A tryptophan on one of the target's helices is the most distinctive residue of this site, offering a broad, flat ring to pack against. The target is a RelE-family toxin from a Bacteroidales toxin-antitoxin system, and the binder is a nanobody, numbered sequentially along its chain. All structures and shifts in binding here came from computation, not experiment.

Target: MPTLQLTILEEARNFLESLPGQARKKMLHNIWRVTEGEKNSELFKKLEGSEIWEFRAMSGGMAYRLLSFWDKEERSLVVATHGFTKKAQKTPKKEIVRAEAIMRWYYEQKSKNQ

Starting nanobody: QVQLQESGGGLVQAGGSLRLSCAASGRPSSVVIMGWFRQAPGKEREFVAAISLIEGTTKYVDSVKGRFTISRDNSKNTVYLEMNSLKPEDTAVYYCGARTNILPLDKFEGRVQYWGQGTQVTVSS

Folding the sequences together gives this model.
Amino acid sequence: MPTLQLTILEEARNFLESLPGQARKKMLHNIWRVTEGEKNSELFKKLEGSEIWEFRAMSGGMAYRLLSFWDKEERSLVVATHGFTKKAQKTPKKEIVRAEAIMRWYYEQKSKNQ
Amino acid sequence: QVQLQESGGGLVQAGGSLRLSCAASGRPSSVVIMGWFRQAPGKEREFVAAISLIEGTTKYVDSVKGRFTISRDNSKNTVYLEMNSLKPEDTAVYYCGARTNILPLDKFEGRVQYWGQGTQVTVSS
Repeated sequence: MPTLQLTILEEARNFLESLPGQARKKMLHNIWRVTEGEKNSELFKKLEGSEIWEFRAMSGGMAYRLLSFWDKEERSLVVATHGFTKKAQKTPKKEIVRAEAIMRWYYEQKSKNQ
Repeated sequence: QVQLQESGGGLVQAGGSLRLSCAASGRPSSVVIMGWFRQAPGKEREFVAAISLIEGTTKYVDSVKGRFTISRDNSKNTVYLEMNSLKPEDTAVYYCGARTNILPLDKFEGRVQYWGQGTQVTVSS
């Protein structure tokens, strides 16, 4: 059975590269746990009212989020759009809107490259 | 979708040095791990070294530690293997491998997605 796989878009890559070393390690480790099949909403959860999902990590008292979506055309593939440091209890709507815009761009690029 | 081109192989005397290069093209910004493998005649392909393009961390097989260094140049989407103090036992075809999905570095060895064509390294005594 194929496990979930995560591919990252340029903005998400830049975010991961910019993280403090401990935060990067924690986020990558949490992503790995999810890709191996761990079902845990503290690591990976769907955001209410959208197709956007978030990977979650805590490090040094800071909460980090990597937003993503499931690729409708490839089973078990998740695509990370971008990340941010969370300052409030809820994920800001602006980040969800941004992830949705990146998702639309992703599908537009896929169809042009077919 | 990702193409890998190795270069830098050749013939060198024992104790000598070579630098291998592997350039990624197609969708190089999606590559998260690159590494080197080698296959001597009559033997299985074996892991040599890998580098995370996200973290910059590295891993080496024990037999090359202290002699080989893997490094990267993000501006050229290229990974290098600097091989020093070469021994006849290092003779092999060296292959570049890459992966575009997030994966811990220590799991890369069994989960390479893209392979290069290989470059011959021959170490004469």

At the start, the nanobody's CDR3 met that tryptophan, W32, with L103, P104 and K107, while I102 sat among target L6, I8, L28 and I31. In CDR2, I54 lay against target R13 and R24. In CDR1, the backbones of S29 and V31 hydrogen-bonded to target R13.

The first trial, S30Y+E55D, was predicted to bind far worse than the starting design. In CDR1, residue 30 went from grazing target R13 to lying against T7 and L9. In CDR2, the shorter aspartate formed a salt bridge with target R24 but no longer reached L28. Ring bulk or lost reach may have outweighed the new contacts.

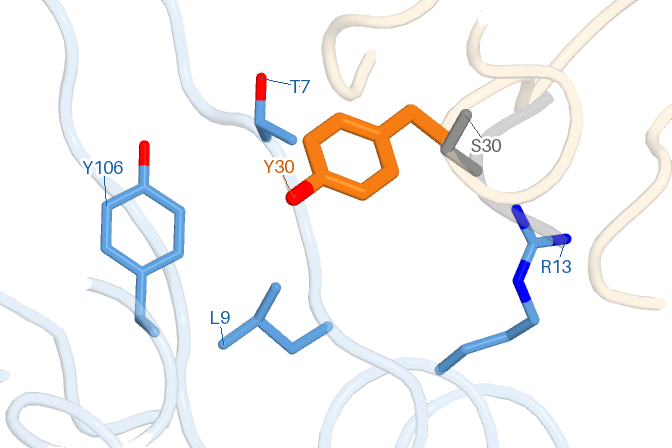
S30Y near target T7, L9, R13 and Y106, with the old side chain gray, the new one orange and target residues blue. Each close-up shows one of several predicted models, with close polar atoms joined by dashes; the discussion ignores those that don't recur across predictions.

G56R+R99T was predicted to bind better than the start and became the best design so far. CDR2 residue 56 had no lasting target contact in either form, and CDR3 residue 99 gave up a faint touch on target Q5. Elsewhere, binder S30 gained a hydrogen bond to the target's I8 backbone, I54 shifted from R13 to L16, and I102 lost a backbone hydrogen bond with L6. The benefit may have been indirect, through how the loops sat.

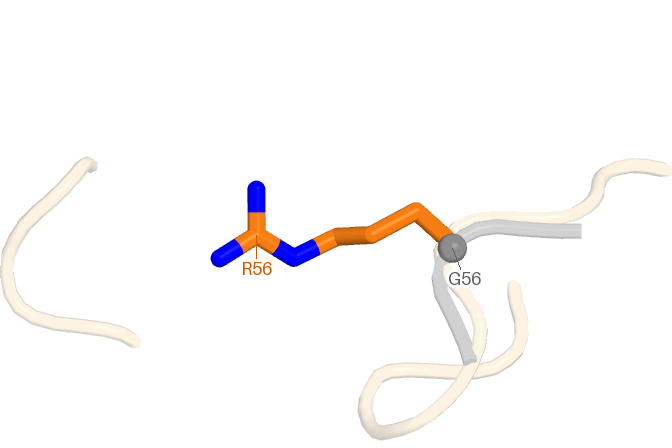
G56R, with no target residue close enough to draw.

With L53V+I102S, the nanobody was predicted to bind far worse than the best design so far, and no reliable pose emerged. Binder L53 had only skimmed target R13 and E17, whereas I102 had nestled among L6, L28 and I31. A small polar serine would leave that greasy patch unfilled, the likelier cause, though the changes were not separated.

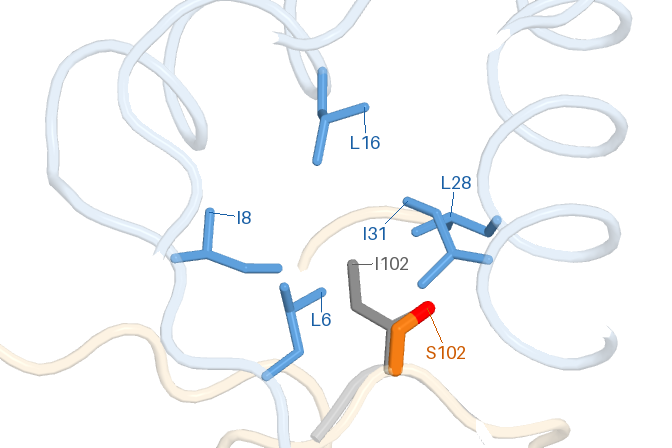
I102S among target L6, I8, L16, L28 and I31.

T100S, alone in CDR3, was predicted to bind worse. Threonine had brushed target L6 and T7, serine brushed only L6, and binder S30 and V32 both lost their contacts with target I8. Threonine's branched side chain favors an extended backbone, so its methyl may have helped align the loop with the target's strand.

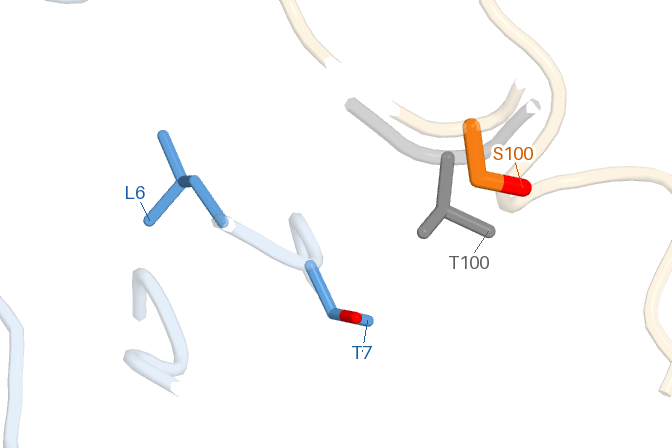
T100S beside target L6 and T7.

Next came R27E+K107P, predicted to bind far worse and left without a dependable pose. Binder R27 had lightly touched target T7, L9 and Y106, and K107 had just reached W32. Such faint contacts explain little, but the charge reversal in CDR1 or proline's backbone restriction in CDR3 could have unsettled a loop.

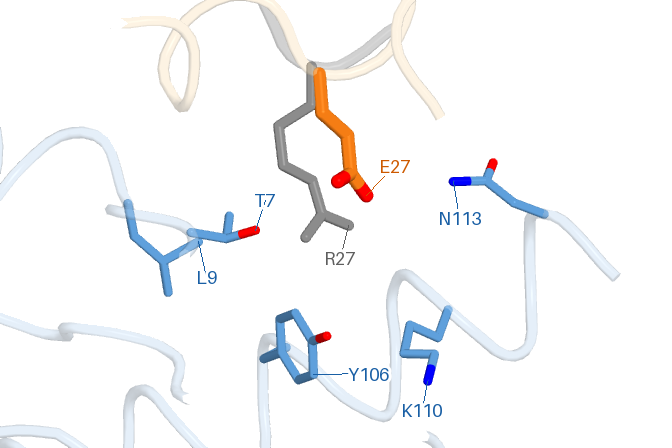
R27E near target T7, L9 and Y106, with the variant laid onto the earlier design's pose.

The variant E55D+I102F+L103S was predicted to bind far worse. Binder D55 touched target R24 as well as L28, and F102 added I8 and W32 to isoleucine's partners. However, S103 gave up leucine's packing on W32, and S30 lost its bond to the I8 backbone. The larger ring may have fitted poorly despite touching more, or the tryptophan may have needed its nonpolar cover.

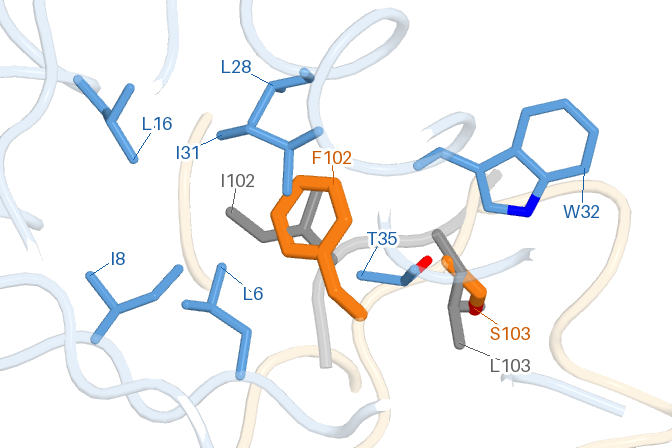
I102F+L103S by target L6, I8, L28, I31 and W32.

T99V was predicted to bind better, making it the best design so far. Neither side chain at this CDR3 position held a contact with the target, and binder S30 even lost its hydrogen bond to target I8, so the contacts do not explain the gain. Valine swaps threonine's hydroxyl for a methyl, which perhaps suited the packing at the loop's base.

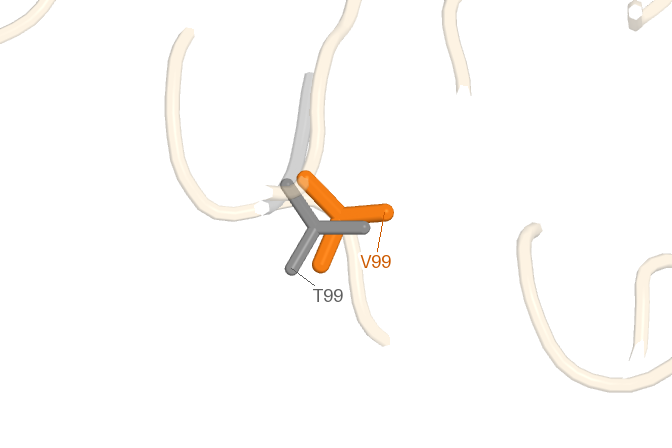
T99V, with no target residue within drawing range.

For S30N+V31I+L103W, the prediction was far worse binding, with no trustworthy pose. Binder S30 had skimmed target T7, I8 and R13, the V31 backbone had bonded to R13, and L103 had grazed W32. Every replacement was larger, so crowding is plausible, though it cannot be assigned to one position.

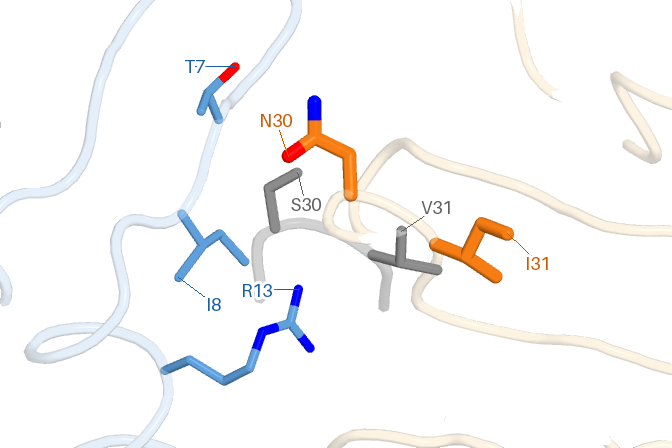
S30N+V31I near target T7, I8 and R13.

S30P+V31L, both in CDR1, was predicted to bind far worse. The proline lay against target L9 and R13, but binder residues 29 and 31 both lost their backbone hydrogen bonds to R13, and I54 left L28. The loop had probably changed shape, so that its backbone no longer met the arginine properly.

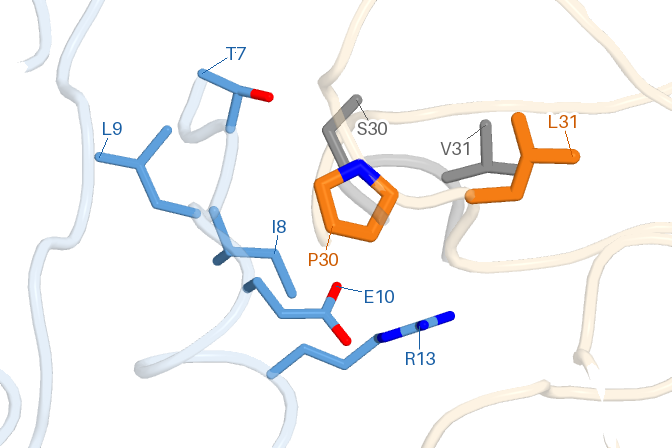
S30P+V31L beside target T7, I8, L9, E10 and R13.

The trial of I54Y+T100S+K107D gave a design predicted to bind far worse, with no settled pose. Binder I54 had fitted against target L16, L28 and R24, where a tyrosine may be too big. T100S had already been unfavorable alone, and D107 put a short, charged side chain where lysine had just reached W32. Any of these could have contributed.

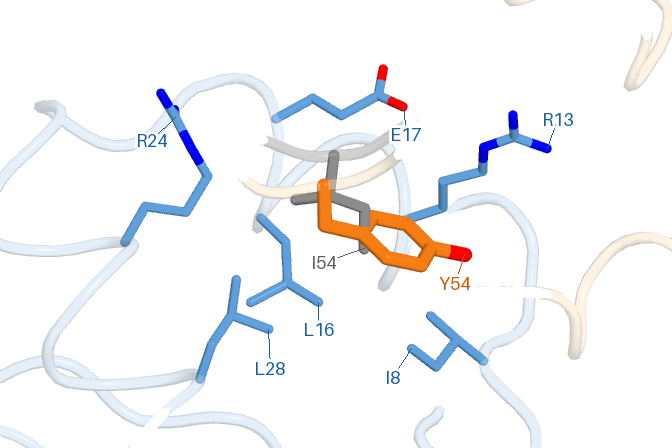
I54Y near target R13, L16, E17, R24 and L28.

L53I+E55Y in CDR2 was also predicted to bind far worse. Residue 53 still skimmed target R13 and E17, residue 55 still lay on L28, and contact with target I8 passed from binder V32 to I102. Those small shifts hardly account for the result. Removing a negative charge near target R24 and K25 is one possible reason.

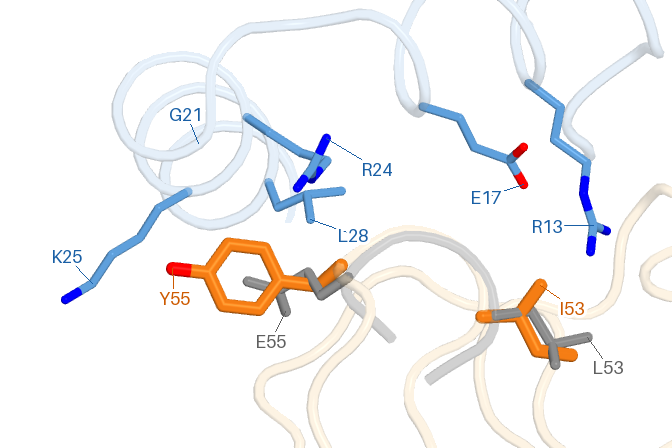
L53I+E55Y near target R13, E17, R24, K25 and L28.

S52D+L103M+K107R was predicted to bind better and took over as the best design so far. Binder D52 made no steady target contact, and M103 grazed W32 as leucine had. R107, though, rested against W32, which lysine had only brushed, and arginine's flat, charged end suits an aromatic ring. Binder E55 also gained a salt bridge with target R24, while S30 and N101 gained hydrogen bonds to the backbones of I8 and L4. No change was tested separately, so the credit belongs to the set.

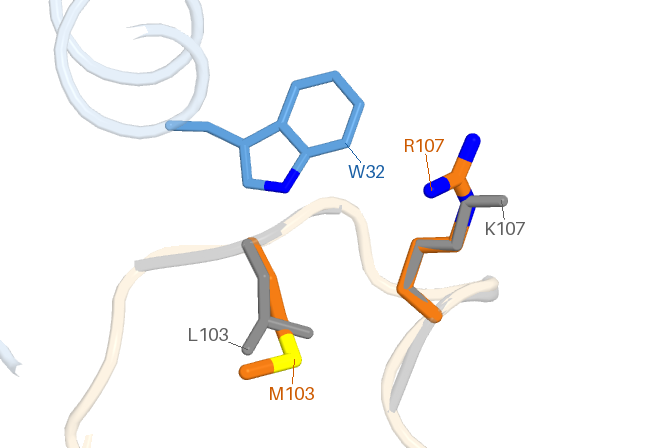
L103M+K107R beside target W32.

With S30T+N101K, the design was predicted to bind far worse. Binder T30 lost serine's bond to the target's I8 backbone. In CDR3, K101 formed a hydrogen bond with target Q5 and a salt bridge with E74, but surrendered asparagine's bonds to the L4 and L6 backbone. A short amide is well shaped for pairing with an exposed backbone, and a long, flexible lysine may have been a poor substitute.

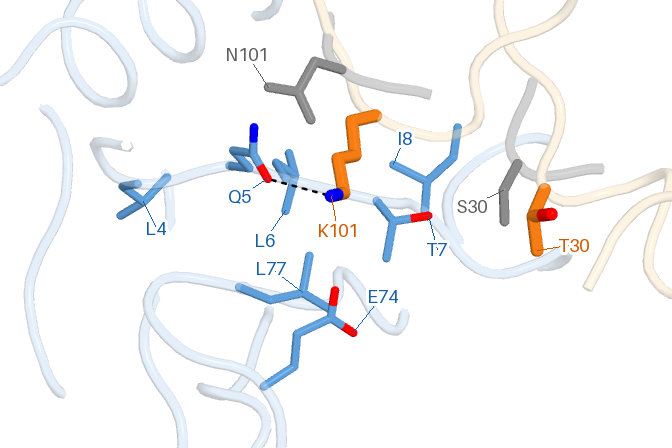
S30T+N101K near target L4, Q5, L6, I8 and E74.

P28G+I54Y+P104I was predicted to bind far worse and could not be placed reliably. Binder P28 had brushed target R13, and P104 had sat against W32. Removing both prolines could have loosened CDR1 and CDR3, while tyrosine again had to fit isoleucine's place among target L16, R24 and L28.

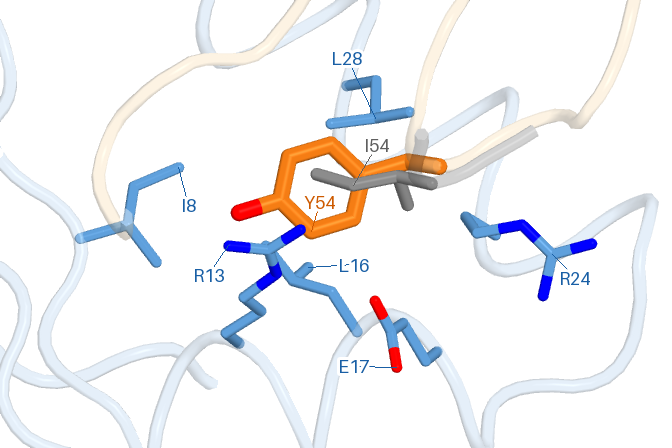
I54Y by target L16, R24 and L28.

Far worse binding was also predicted for S30A+I54S, again without a credible pose. Alanine lacked the hydroxyl that binder S30 had offered the target's I8 backbone, and serine was too small and polar to cover L16 and L28. Together with the tyrosine variants, this hints that position 54 needs a medium-sized hydrophobic group, although it was never changed alone.

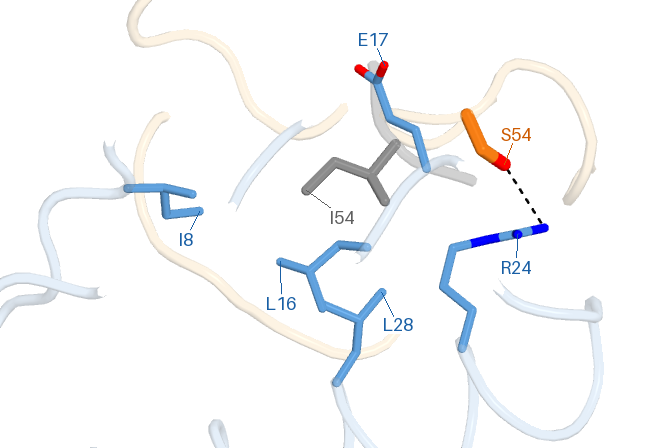
I54S near target L16, R24 and L28.

S29G+V31W+R56K was predicted to bind about as well as the best design so far, which stayed in place. Binder residues 29 and 31 lost their backbone bonds to target R13, W31 found no steady partner, and K56 no longer sat near the like-charged R24. Meanwhile, binder R27 bonded to target T7, and S30 bonded to R13 and paired backbones with I8. CDR1 apparently found a different, comparable arrangement.

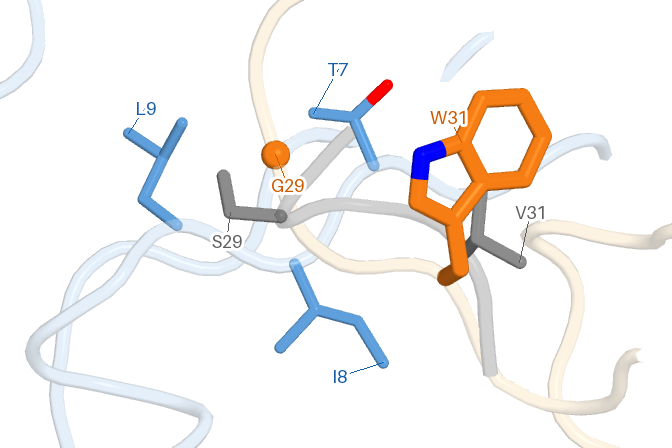
S29G+V31W near target T7, I8 and L9, with the old binder laid onto the new pose.

R56G+M103P+R107K produced a design predicted to bind far worse, with no convincing pose. Binder R56 had been near target R24, M103 had grazed W32, and R107 had packed against that ring. G56 and K107 were both compatible with a pose in the starting design, so suspicion falls on the proline distorting CDR3, though weaker packing on the tryptophan may have contributed.

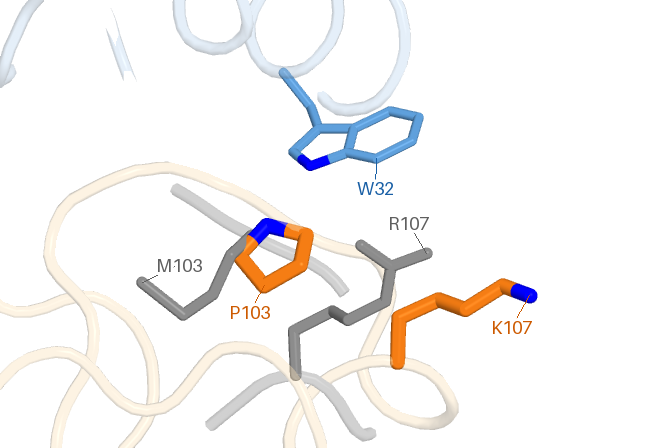
M103P+R107K at target W32.

The single change S29I was predicted to bind worse. Serine had rested on target E10 and bonded to R13 through its backbone, whereas isoleucine lay against T7. Binder P28 gained packing on target L9, W105 and Q109, but S30 lost its bond to I8 and I54 left L28. The bulky, branched side chain probably displaced CDR1 into a less favorable position.

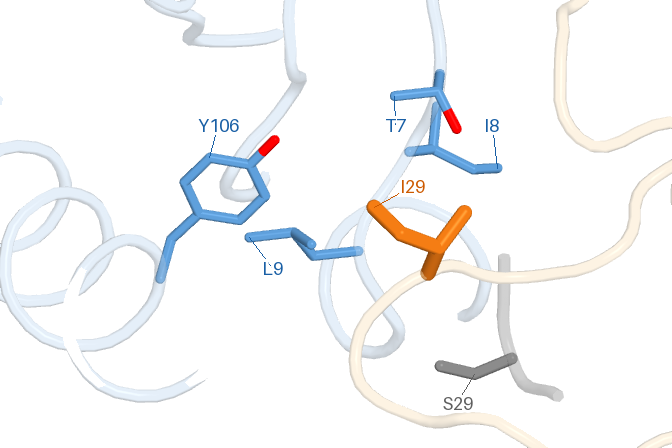
S29I near target T7, I8, L9 and Y106, with the old binder laid onto the new pose.

The best design overall carried S52D+G56R+R99V+L103M+K107R. It was predicted to bind far better than the start, with a confidently modelled interface.

Final nanobody: QVQLQESGGGLVQAGGSLRLSCAASGRPSSVVIMGWFRQAPGKEREFVAAIDLIERTTKYVDSVKGRFTISRDNSKNTVYLEMNSLKPEDTAVYYCGAVTNIMPLDRFEGRVQYWGQGTQVTVSS

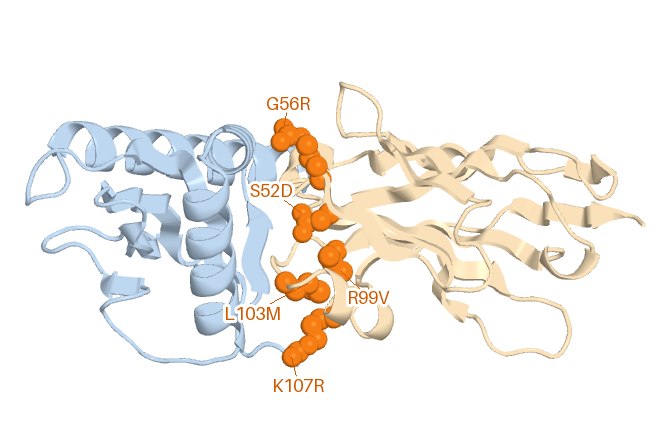
The final complex, with the target pale blue, the binder pale orange and side chains that differ from the start as orange spheres.

For this target, the predictions favor medium-sized aliphatic side chains on the hydrophobic patch: binder I102 against target L6, L28 and I31, I54 against L16, R24 and L28, and V32 against I8. They favor short polar residues along the target's N-terminal backbone, with binder T100 and N101 bonding to L6, and N101 also to L4. In CDR1, small residues at 29 and 30 seem to suit the approach to target R13 and I8, although more than one hydrogen-bond pattern was tolerated.

Target W32 was best served by binder P104 and R107, with M103 alongside. Complementary charges lined the edges, pairing binder E55 with target R24 and K25, R111 with E36, and framework K76 with E17. Away from the contacts, valine was favored over threonine at binder position 99.

The predictions argue against serine or aromatic rings at binder 54 and 102, replacing S30 or E55, and adding or removing loop prolines, though all of these were tried only in combination. The single changes T100S and S29I were unfavorable on their own. An extra contact was often no sign of better predicted binding, especially when it displaced an existing one.